# Designing a minibinder for a bacterial glutathione-dependent formaldehyde-activating enzyme

How can a small helical protein grip a surface where oily side chains lie among acidic groups and exposed backbone? This site on the bacterial glutathione-dependent formaldehyde-activating enzyme, built from strands and loops, poses that problem: covering nonpolar patches is favorable, but burying polar atoms without partners is costly. All structures here, and all gains, losses and ties, come from computation rather than measurement.

Target sequence: MHEAMTGGCLCGGVRYVATEVFDVVYCHCATCRRRSGAPVSLNLIVPKAAFALVQGEPSRFRSSAVGERCFCGTCGTPLFFVEDDGPFVSVSHGTLDQASRVLPKAHQWTGDGLSWFVLHDHLPRFADGRLSHPARR

Starting binder: MSDDDEELTDEELEELIELIVKDPDANPAIFLILKIVYRKNIELLEKLFKRLKEYADNPYVAYLYRYAKVWLPYLKSQ

The predicted pose of the binder on its target:
Amino acid sequence: MHEAMTGGCLCGGVRYVATEVFDVVYCHCATCRRRSGAPVSLNLIVPKAAFALVQGEPSRFRSSAVGERCFCGTCGTPLFFVEDDGPFVSVSHGTLDQASRVLPKAHQWTGDGLSWFVLHDHLPRFADGRLSHPARR
Amino acid sequence: MSDDDEELTDEELEELIELIVKDPDANPAIFLILKIVYRKNIELLEKLFKRLKEYADNPYVAYLYRYAKVWLPYLKSQ
Repeated sequence: MHEAMTGGCLCGGVRYVATEVFDVVYCHCATCRRRSGAPVSLNLIVPKAAFALVQGEPSRFRSSAVGERCFCGTCGTPLFFVEDDGPFVSVSHGTLDQASRVLPKAHQWTGDGLSWFVLHDHLPRFADGRLSHPARR
Repeated sequence: MSDDDEELTDEELEELIELIVKDPDANPAIFLILKIVYRKNIELLEKLFKRLKEYADNPYVAYLYRYAKVWLPYLKSQ
């Protein structure tokens, strides 16, 4: 039995609920770095059926052929990545109310990672690809 | 030209599964899964799913198997 997770943007204008968390993954790719403004992103992988907006509407940016990056149009907080064709929503971990209780499970795209940014854990590391969101070619 | 014209034979699939089992740090399985999902090849994903299940005591295989369990029904529902 898993407790529902809640979260939102910095200003409080966009709020969501995730009733199931399928996976929690660091992404080292250059896109995640540029979008987040941080050396790595940490993302919740949430089934679409378990995700709901409960307040407000995010702004959307079509960053690729496969999906849209969602953010708060008022405060700029990066919130979600939503695939056009897939079972998951990717949610920015740092927007969780319960962030301290949601632990990472793996690293993806470590081949793109910054060589000076090293996390000391024993989690599985995948040099390429993202199992929740197949890369476009 | 399209990646949809490339297919993996049954022999190539077996070789890739053996590679994953023998070298759990290798990442070729990620490329295989991405190719299968990208091309929406349900038959090949079903074959991969059955093989991954047989080796689920390997932590990298178990991780891949877990995602295949979600992707397979999703693609079939399209």

Every swap is in the binder. Each design is made from and compared with the reference, the best design so far.

## 1. What do R66->M, W71->Y and Q78->R do together?

R66 lies against target F22 and hydrogen-bonds to its backbone. W71 covers target G86, P87 and P134 and bonds to the L131 backbone, while Q78 grazes D85. The trio is predicted to impair binding. No reliable pose emerges, and the blame cannot be divided.

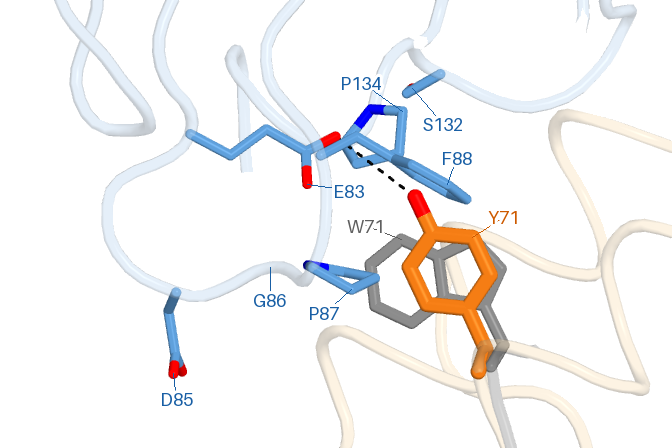
W71->Y near target G86, P87 and P134, with the old side chain gray, the new one orange and target residues blue. Each close-up shows one of several predicted models, with close polar atoms joined by dashes; only those that persist from model to model count as bonds in the text.

## 2. How does N27->F fare?

N27, in helix 2, only brushes target F126 and A127. The modelled interaction gets stronger, making this the reference. The new ring rests on target D128 and binder Y60 gains target R125, but other packing on P134 and L131 is lost, so the contacts offer no simple explanation.

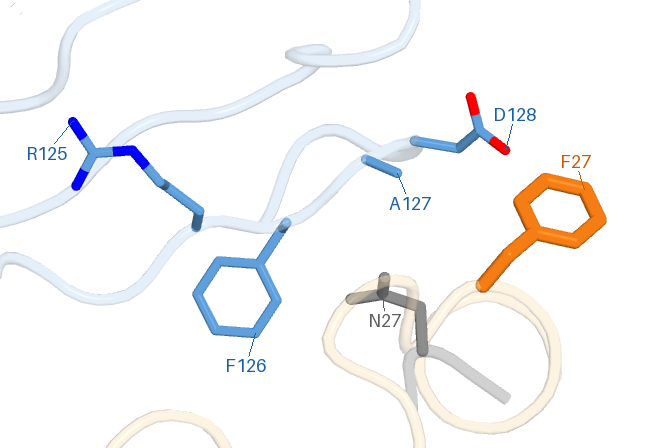
N27->F beside target F126, A127 and D128.

## 3. What about Y60->W, L64->I and W71->F?

In helix 4, Y60 covers target P124, R125 and F126 and bonds to the R125 backbone. L64 meets target F126, and W71 meets G86 and P87. This design ranks far lower. Its placement is uncertain; reshaping several large side chains at once may spoil the fit.

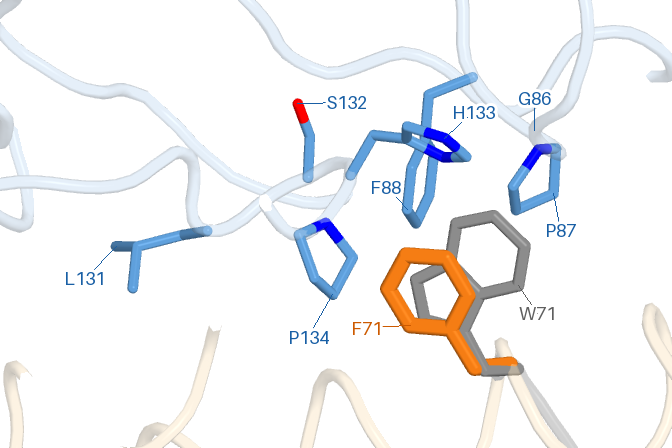
W71->F near target G86, P87 and F88.

## 4. What follows from D25->A, Y60->N and Y74->W?

D25 touches target A127, and Y60 lies along target P124 to F126. Y74 rests on target G86 and P87, hydrogen-bonding to D85 and the G86 backbone. Predicted binding is improved, and all three swaps carry forward.

The binder shifts. A25 and N60 make no lasting contact, while W74 spreads over target D85, G86 and P87. Binder Y63 trades target A106 and F126 for F22 and R130, V70 reaches target P47, and Y67 loses its bond to target D23. The new seating may suit the site better, but no single swap can be credited.

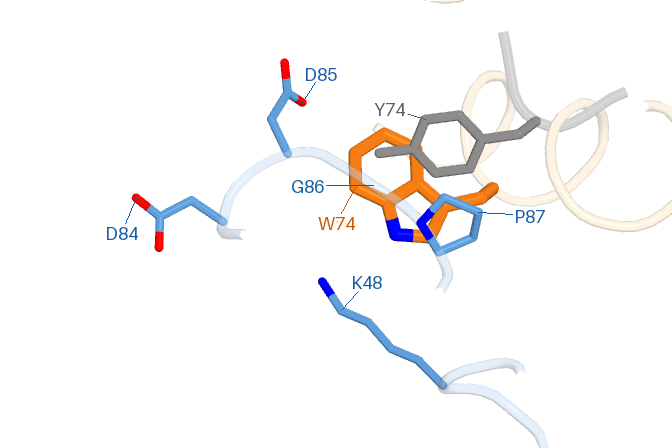
Y74->W beside target D85, G86 and P87.

## 5. What does I30->H do?

I30 makes glancing contact with target R130 and L131. The swap is predicted to weaken binding. Histidine nevertheless packs on target L131 and S132 and bonds to the S132 backbone. Burying a polar ring may cost more than that bond repays.

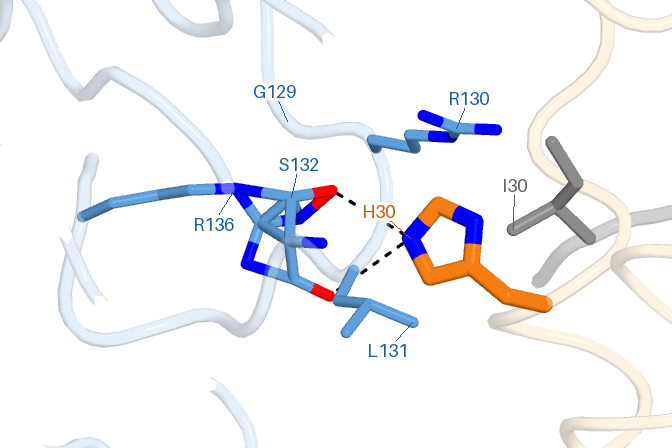
I30->H near target R130, L131 and S132, with the old binder laid onto the new pose.

## 6. What happens with D3->Y and F49->Y?

Neither D3, near the binder's start, nor F49, in helix 3, keeps contact with the target. The pair is predicted to improve binding and joins the reference. Neither tyrosine settles on the target either, so the interface does not explain the gain.

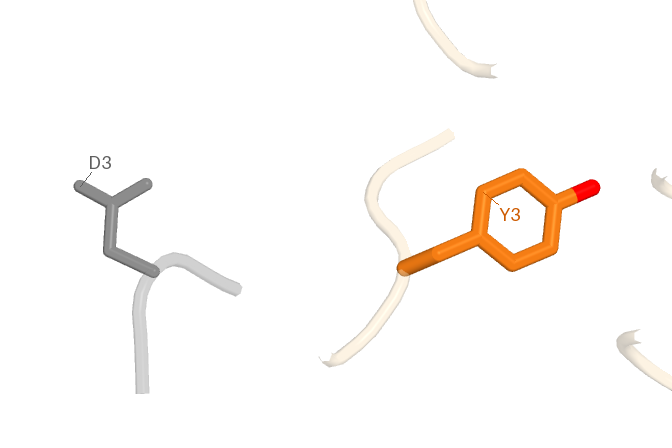
D3->Y, with the old binder laid onto the new pose and no target residue close enough to draw.

## 7. How do L34->A and R66->I fare?

L34 leans on target L131, and R66 holds target F22 through packing and a backbone hydrogen bond. The modelled interaction gets much weaker. There is no trustworthy pose, possibly because alanine shortens the reach toward L131 while isoleucine cannot donate the bond.

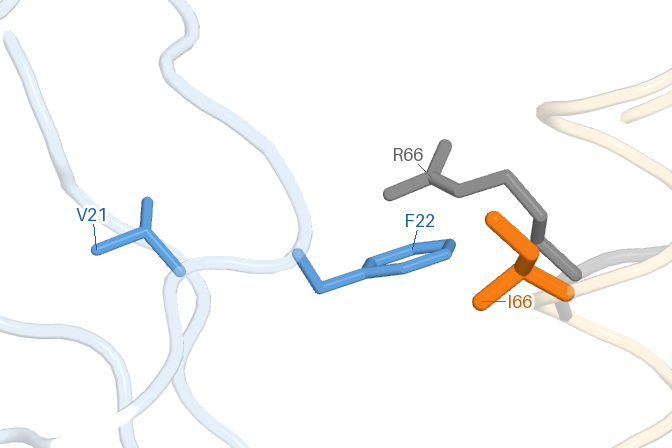
R66->I beside target V21 and F22.

## 8. What is the effect of Y63->F?

Y63 sits against target F22, D23, R130 and L131, and hydrogen-bonds to D23. Predicted binding is reduced. Phenylalanine keeps the same neighbors but lacks the hydroxyl, which suggests that an aromatic ring here benefits from a polar tip facing the acid.

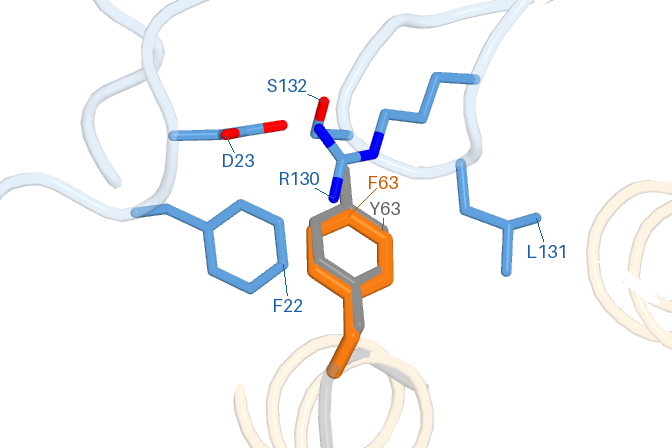
Y63->F among target F22, D23, R130 and L131.

## 9. And Y63->Q?

The same tyrosine, with its packing and its bond to target D23, now gives way to a flexible amide. The design ranks far lower. Glutamine keeps the bond but loses the packing, with small rearrangements nearby. Nonpolar bulk therefore seems to matter more here than the hydrogen bond.

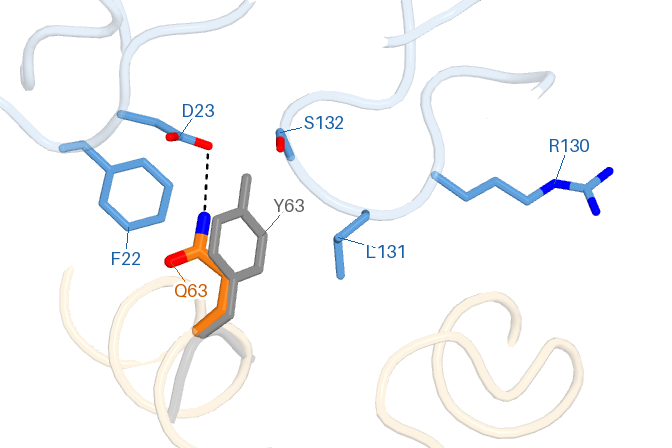
Y63->Q among target F22, D23, R130 and L131.

## 10. What comes of A25->T?

In the current reference, loop residue A25 rests on target F126. Threonine is predicted to impair binding. It leaves F126 and only skims target P134, perhaps because a branched, polar side chain fits poorly against that ring.

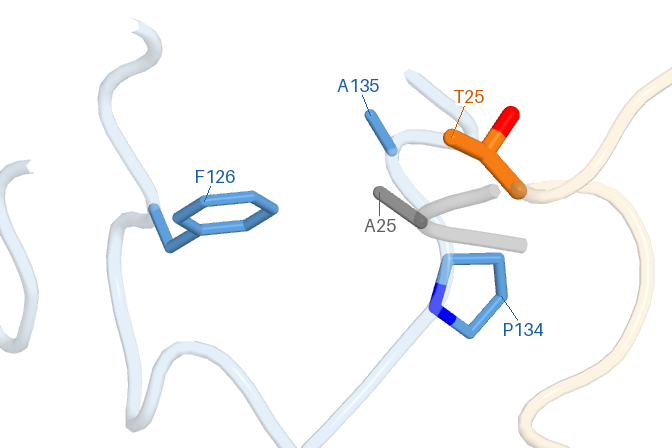
A25->T near target F126 and P134.

## 11. What does R66->E change?

R66 lies along target F22 and hydrogen-bonds to its backbone. With the charge reversed, the modelled interaction gets weaker. Glutamate still touches F22 but cannot donate to a backbone carbonyl, and its charge may be unwelcome near target D23.

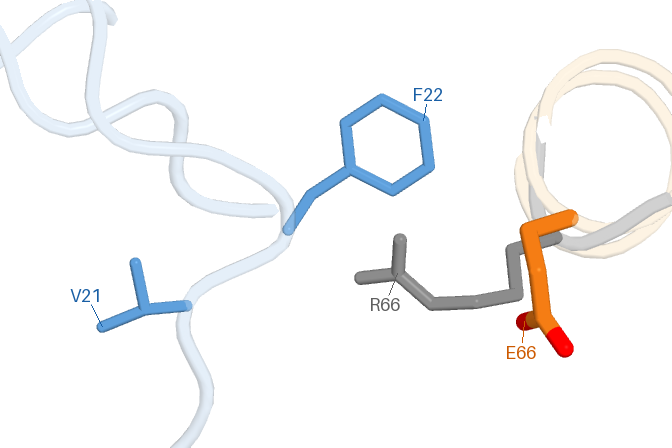
R66->E beside target V21 and F22.

## 12. How does W71->R fare?

W71 lays its rings over target G86 and P87. Predicted binding is sharply reduced. Arginine bonds to the target's D85 backbone and still meets P87, but loses G86. A flexible, charged chain is probably a poor substitute for tryptophan's broad face.

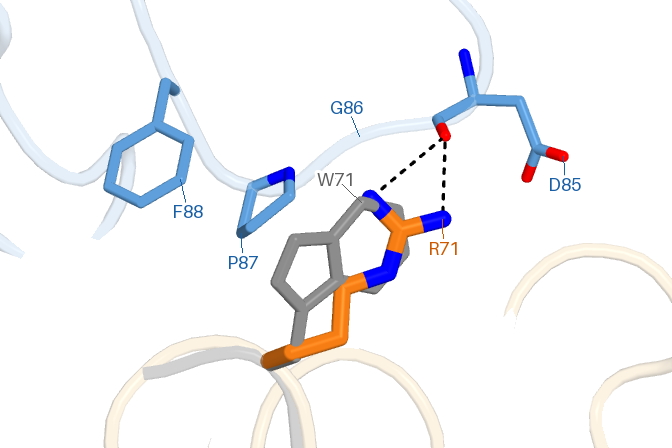
W71->R near target D85, G86 and P87.

## 13. What about Y38->H?

From helix 2, Y38 hydrogen-bonds to target E83 and packs against H133 and P134. The swap is predicted to weaken binding. Histidine makes no persistent contact, probably because it is too short to span the gap.

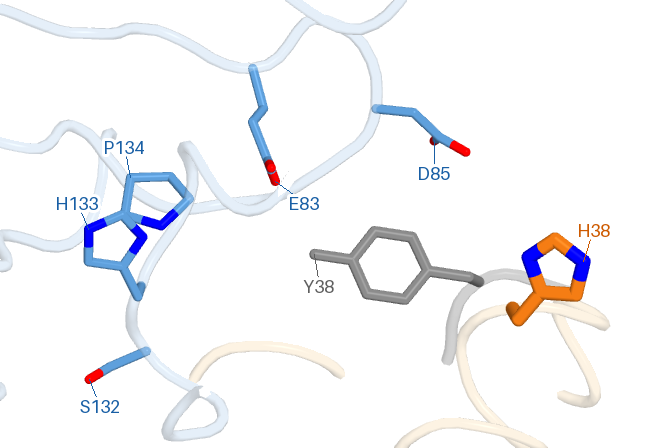
Y38->H near target E83, H133 and P134.

## 14. What do Y63->L and V70->I do together?

Y63 bonds to target D23 amid F22, R130 and L131, while V70 touches target P47, P87 and F88. Predicted binding is essentially unchanged, and the reference stays.

Leucine gives up D23 but keeps the other packing. Isoleucine adds target F22, and binder R66 gains a bond to the target's V21 backbone. These gains may offset the loss, or leucine may simply fit well; the pair cannot tell us which.

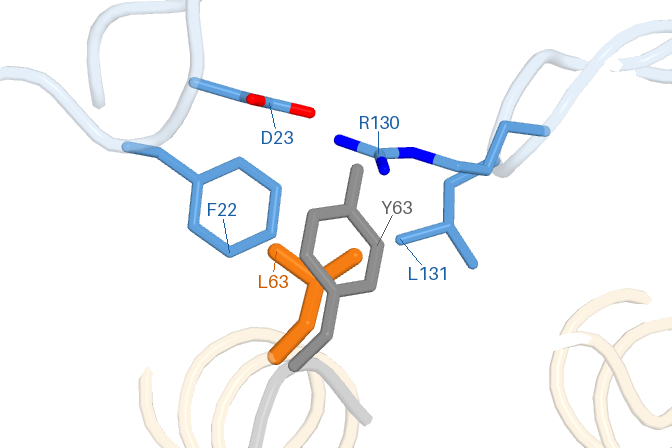
Y63->L among target F22, D23, R130 and L131.

## 15. How do Y38->I and Y67->L fare?

Y38 reaches target E83, H133 and P134, and Y67 nestles among target F22, F88 and L131. This design ranks lower. The pose shifts, and L67 keeps the same partners while I38 has no steady ones. That echoes Y38->H, though the smaller residue at 67 may contribute.

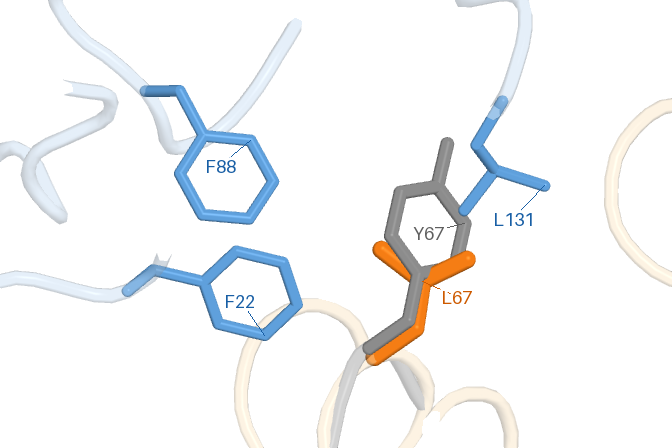
Y67->L among target F22, F88 and L131.

## 16. What happens with W71->K?

The tryptophan covering target G86 and P87 becomes a slender, charged lysine. The modelled interaction gets far weaker. No dependable pose is found; as with arginine, nearby target acids apparently cannot make up for the missing rings.

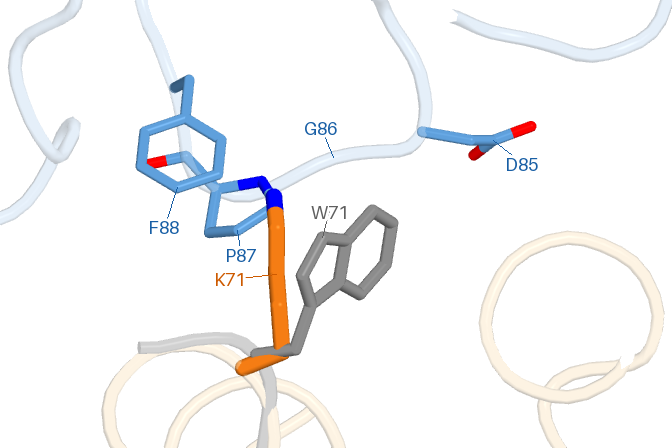
W71->K near target D85, G86 and P87, with the variant laid onto the earlier design's pose.

## 17. What follows from A25->G and F31->Y?

A25 touches target F126, and F31 packs against target R137. Together the swaps are predicted to impair binding. Y31 hydrogen-bonds to target D128 and the G129 backbone, but G25 loses its contact and binder L34 moves from target L131 to H133. The lost packing may outweigh the new bonds.

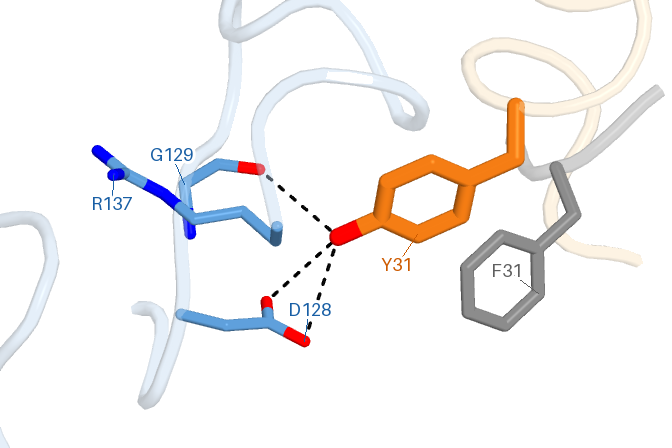
F31->Y near target D128, G129 and R137.

## 18. What does F27->Q do?

F27 now only grazes target D128. The swap is predicted to strengthen binding and enters the reference. Glutamine touches D128 just as lightly, so contacts do not explain the result, although an amide may suit this polar edge in the shifted pose.

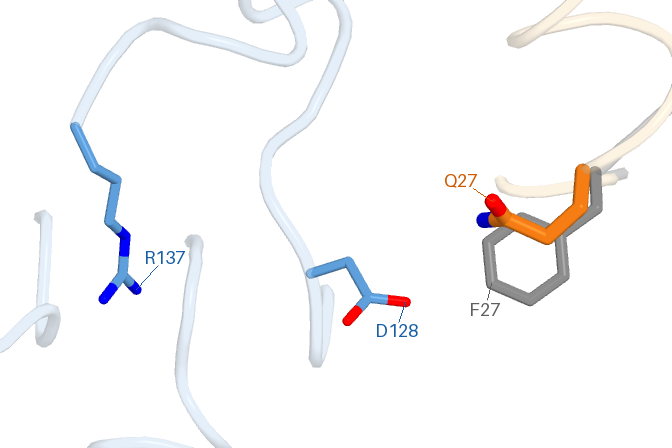
F27->Q near target D128 and R137.

## 19. What about P24->F, Q27->Y and Y63->Q?

P24 rests on target F126, Q27 brushes target D128, and Y63 packs around target F22 and L131 while bonding to D23. Predicted binding is greatly reduced. The pose is unresolved. Y63->Q was very costly alone and could account for this, leaving the other swaps' effects unknown.

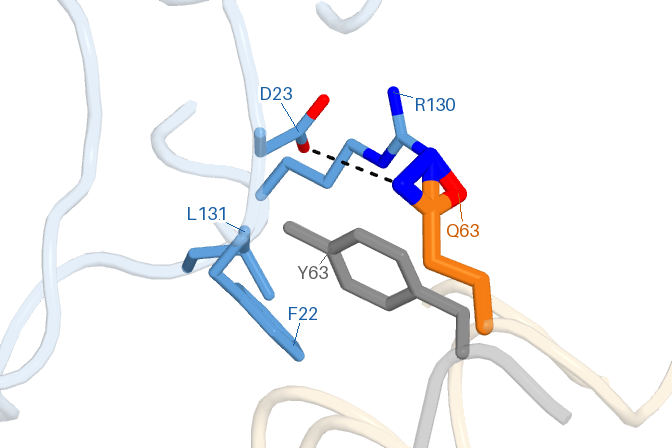
Y63->Q near target F22, D23, R130 and L131.

## What does this target want from a binder?

Design 18 is the best overall, ranking far above the start with a confidently predicted interface. It carries D3->Y, D25->A, N27->Q, F49->Y, Y60->N and Y74->W.

Final binder: MSYDDEELTDEELEELIELIVKDPAAQPAIFLILKIVYRKNIELLEKLYKRLKEYADNPNVAYLYRYAKVWLPWLKSQ

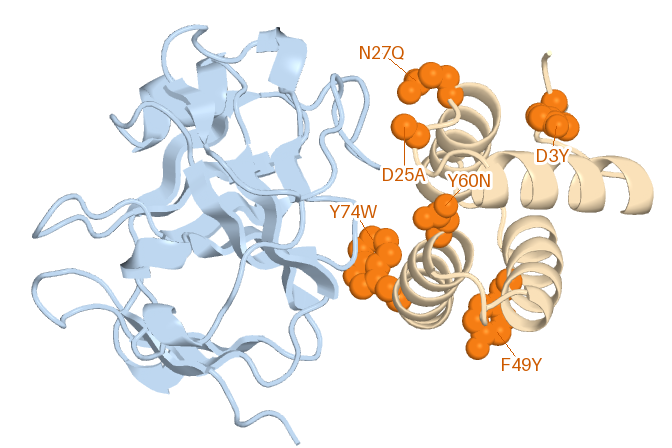
The whole final complex, with the target pale blue, the binder pale orange and side chains that differ from the start as orange spheres.

The predictions favor a largely aromatic and nonpolar face on binder helix 4. Y63 and Y67 cover target F22 and L131, V70 meets target P47, P87 and F88, and tryptophans at 71 and 74 cover the target's G86 and P87 loop. Position 63 needs nonpolar bulk: tyrosine does well, and leucine matches it when paired with I70. Binder I30, L34 and L64 add packing on target L131, while P24 and a small A25 rest on target F126.

The favored polar groups reach specific partners: binder Y63 to target D23, R66 to the target's F22 backbone, and Y38 to target E83. Binder K40 also forms a salt bridge with target D85, though it is never varied. At the edge, position 27 does best as glutamine.

The predictions argue against positive charge at 71, an acid at 66, glutamine or phenylalanine at 63, histidine at 30, threonine at 25 and shorter side chains at 38. Above all, they discourage giving up broad packing for the sake of a hydrogen bond.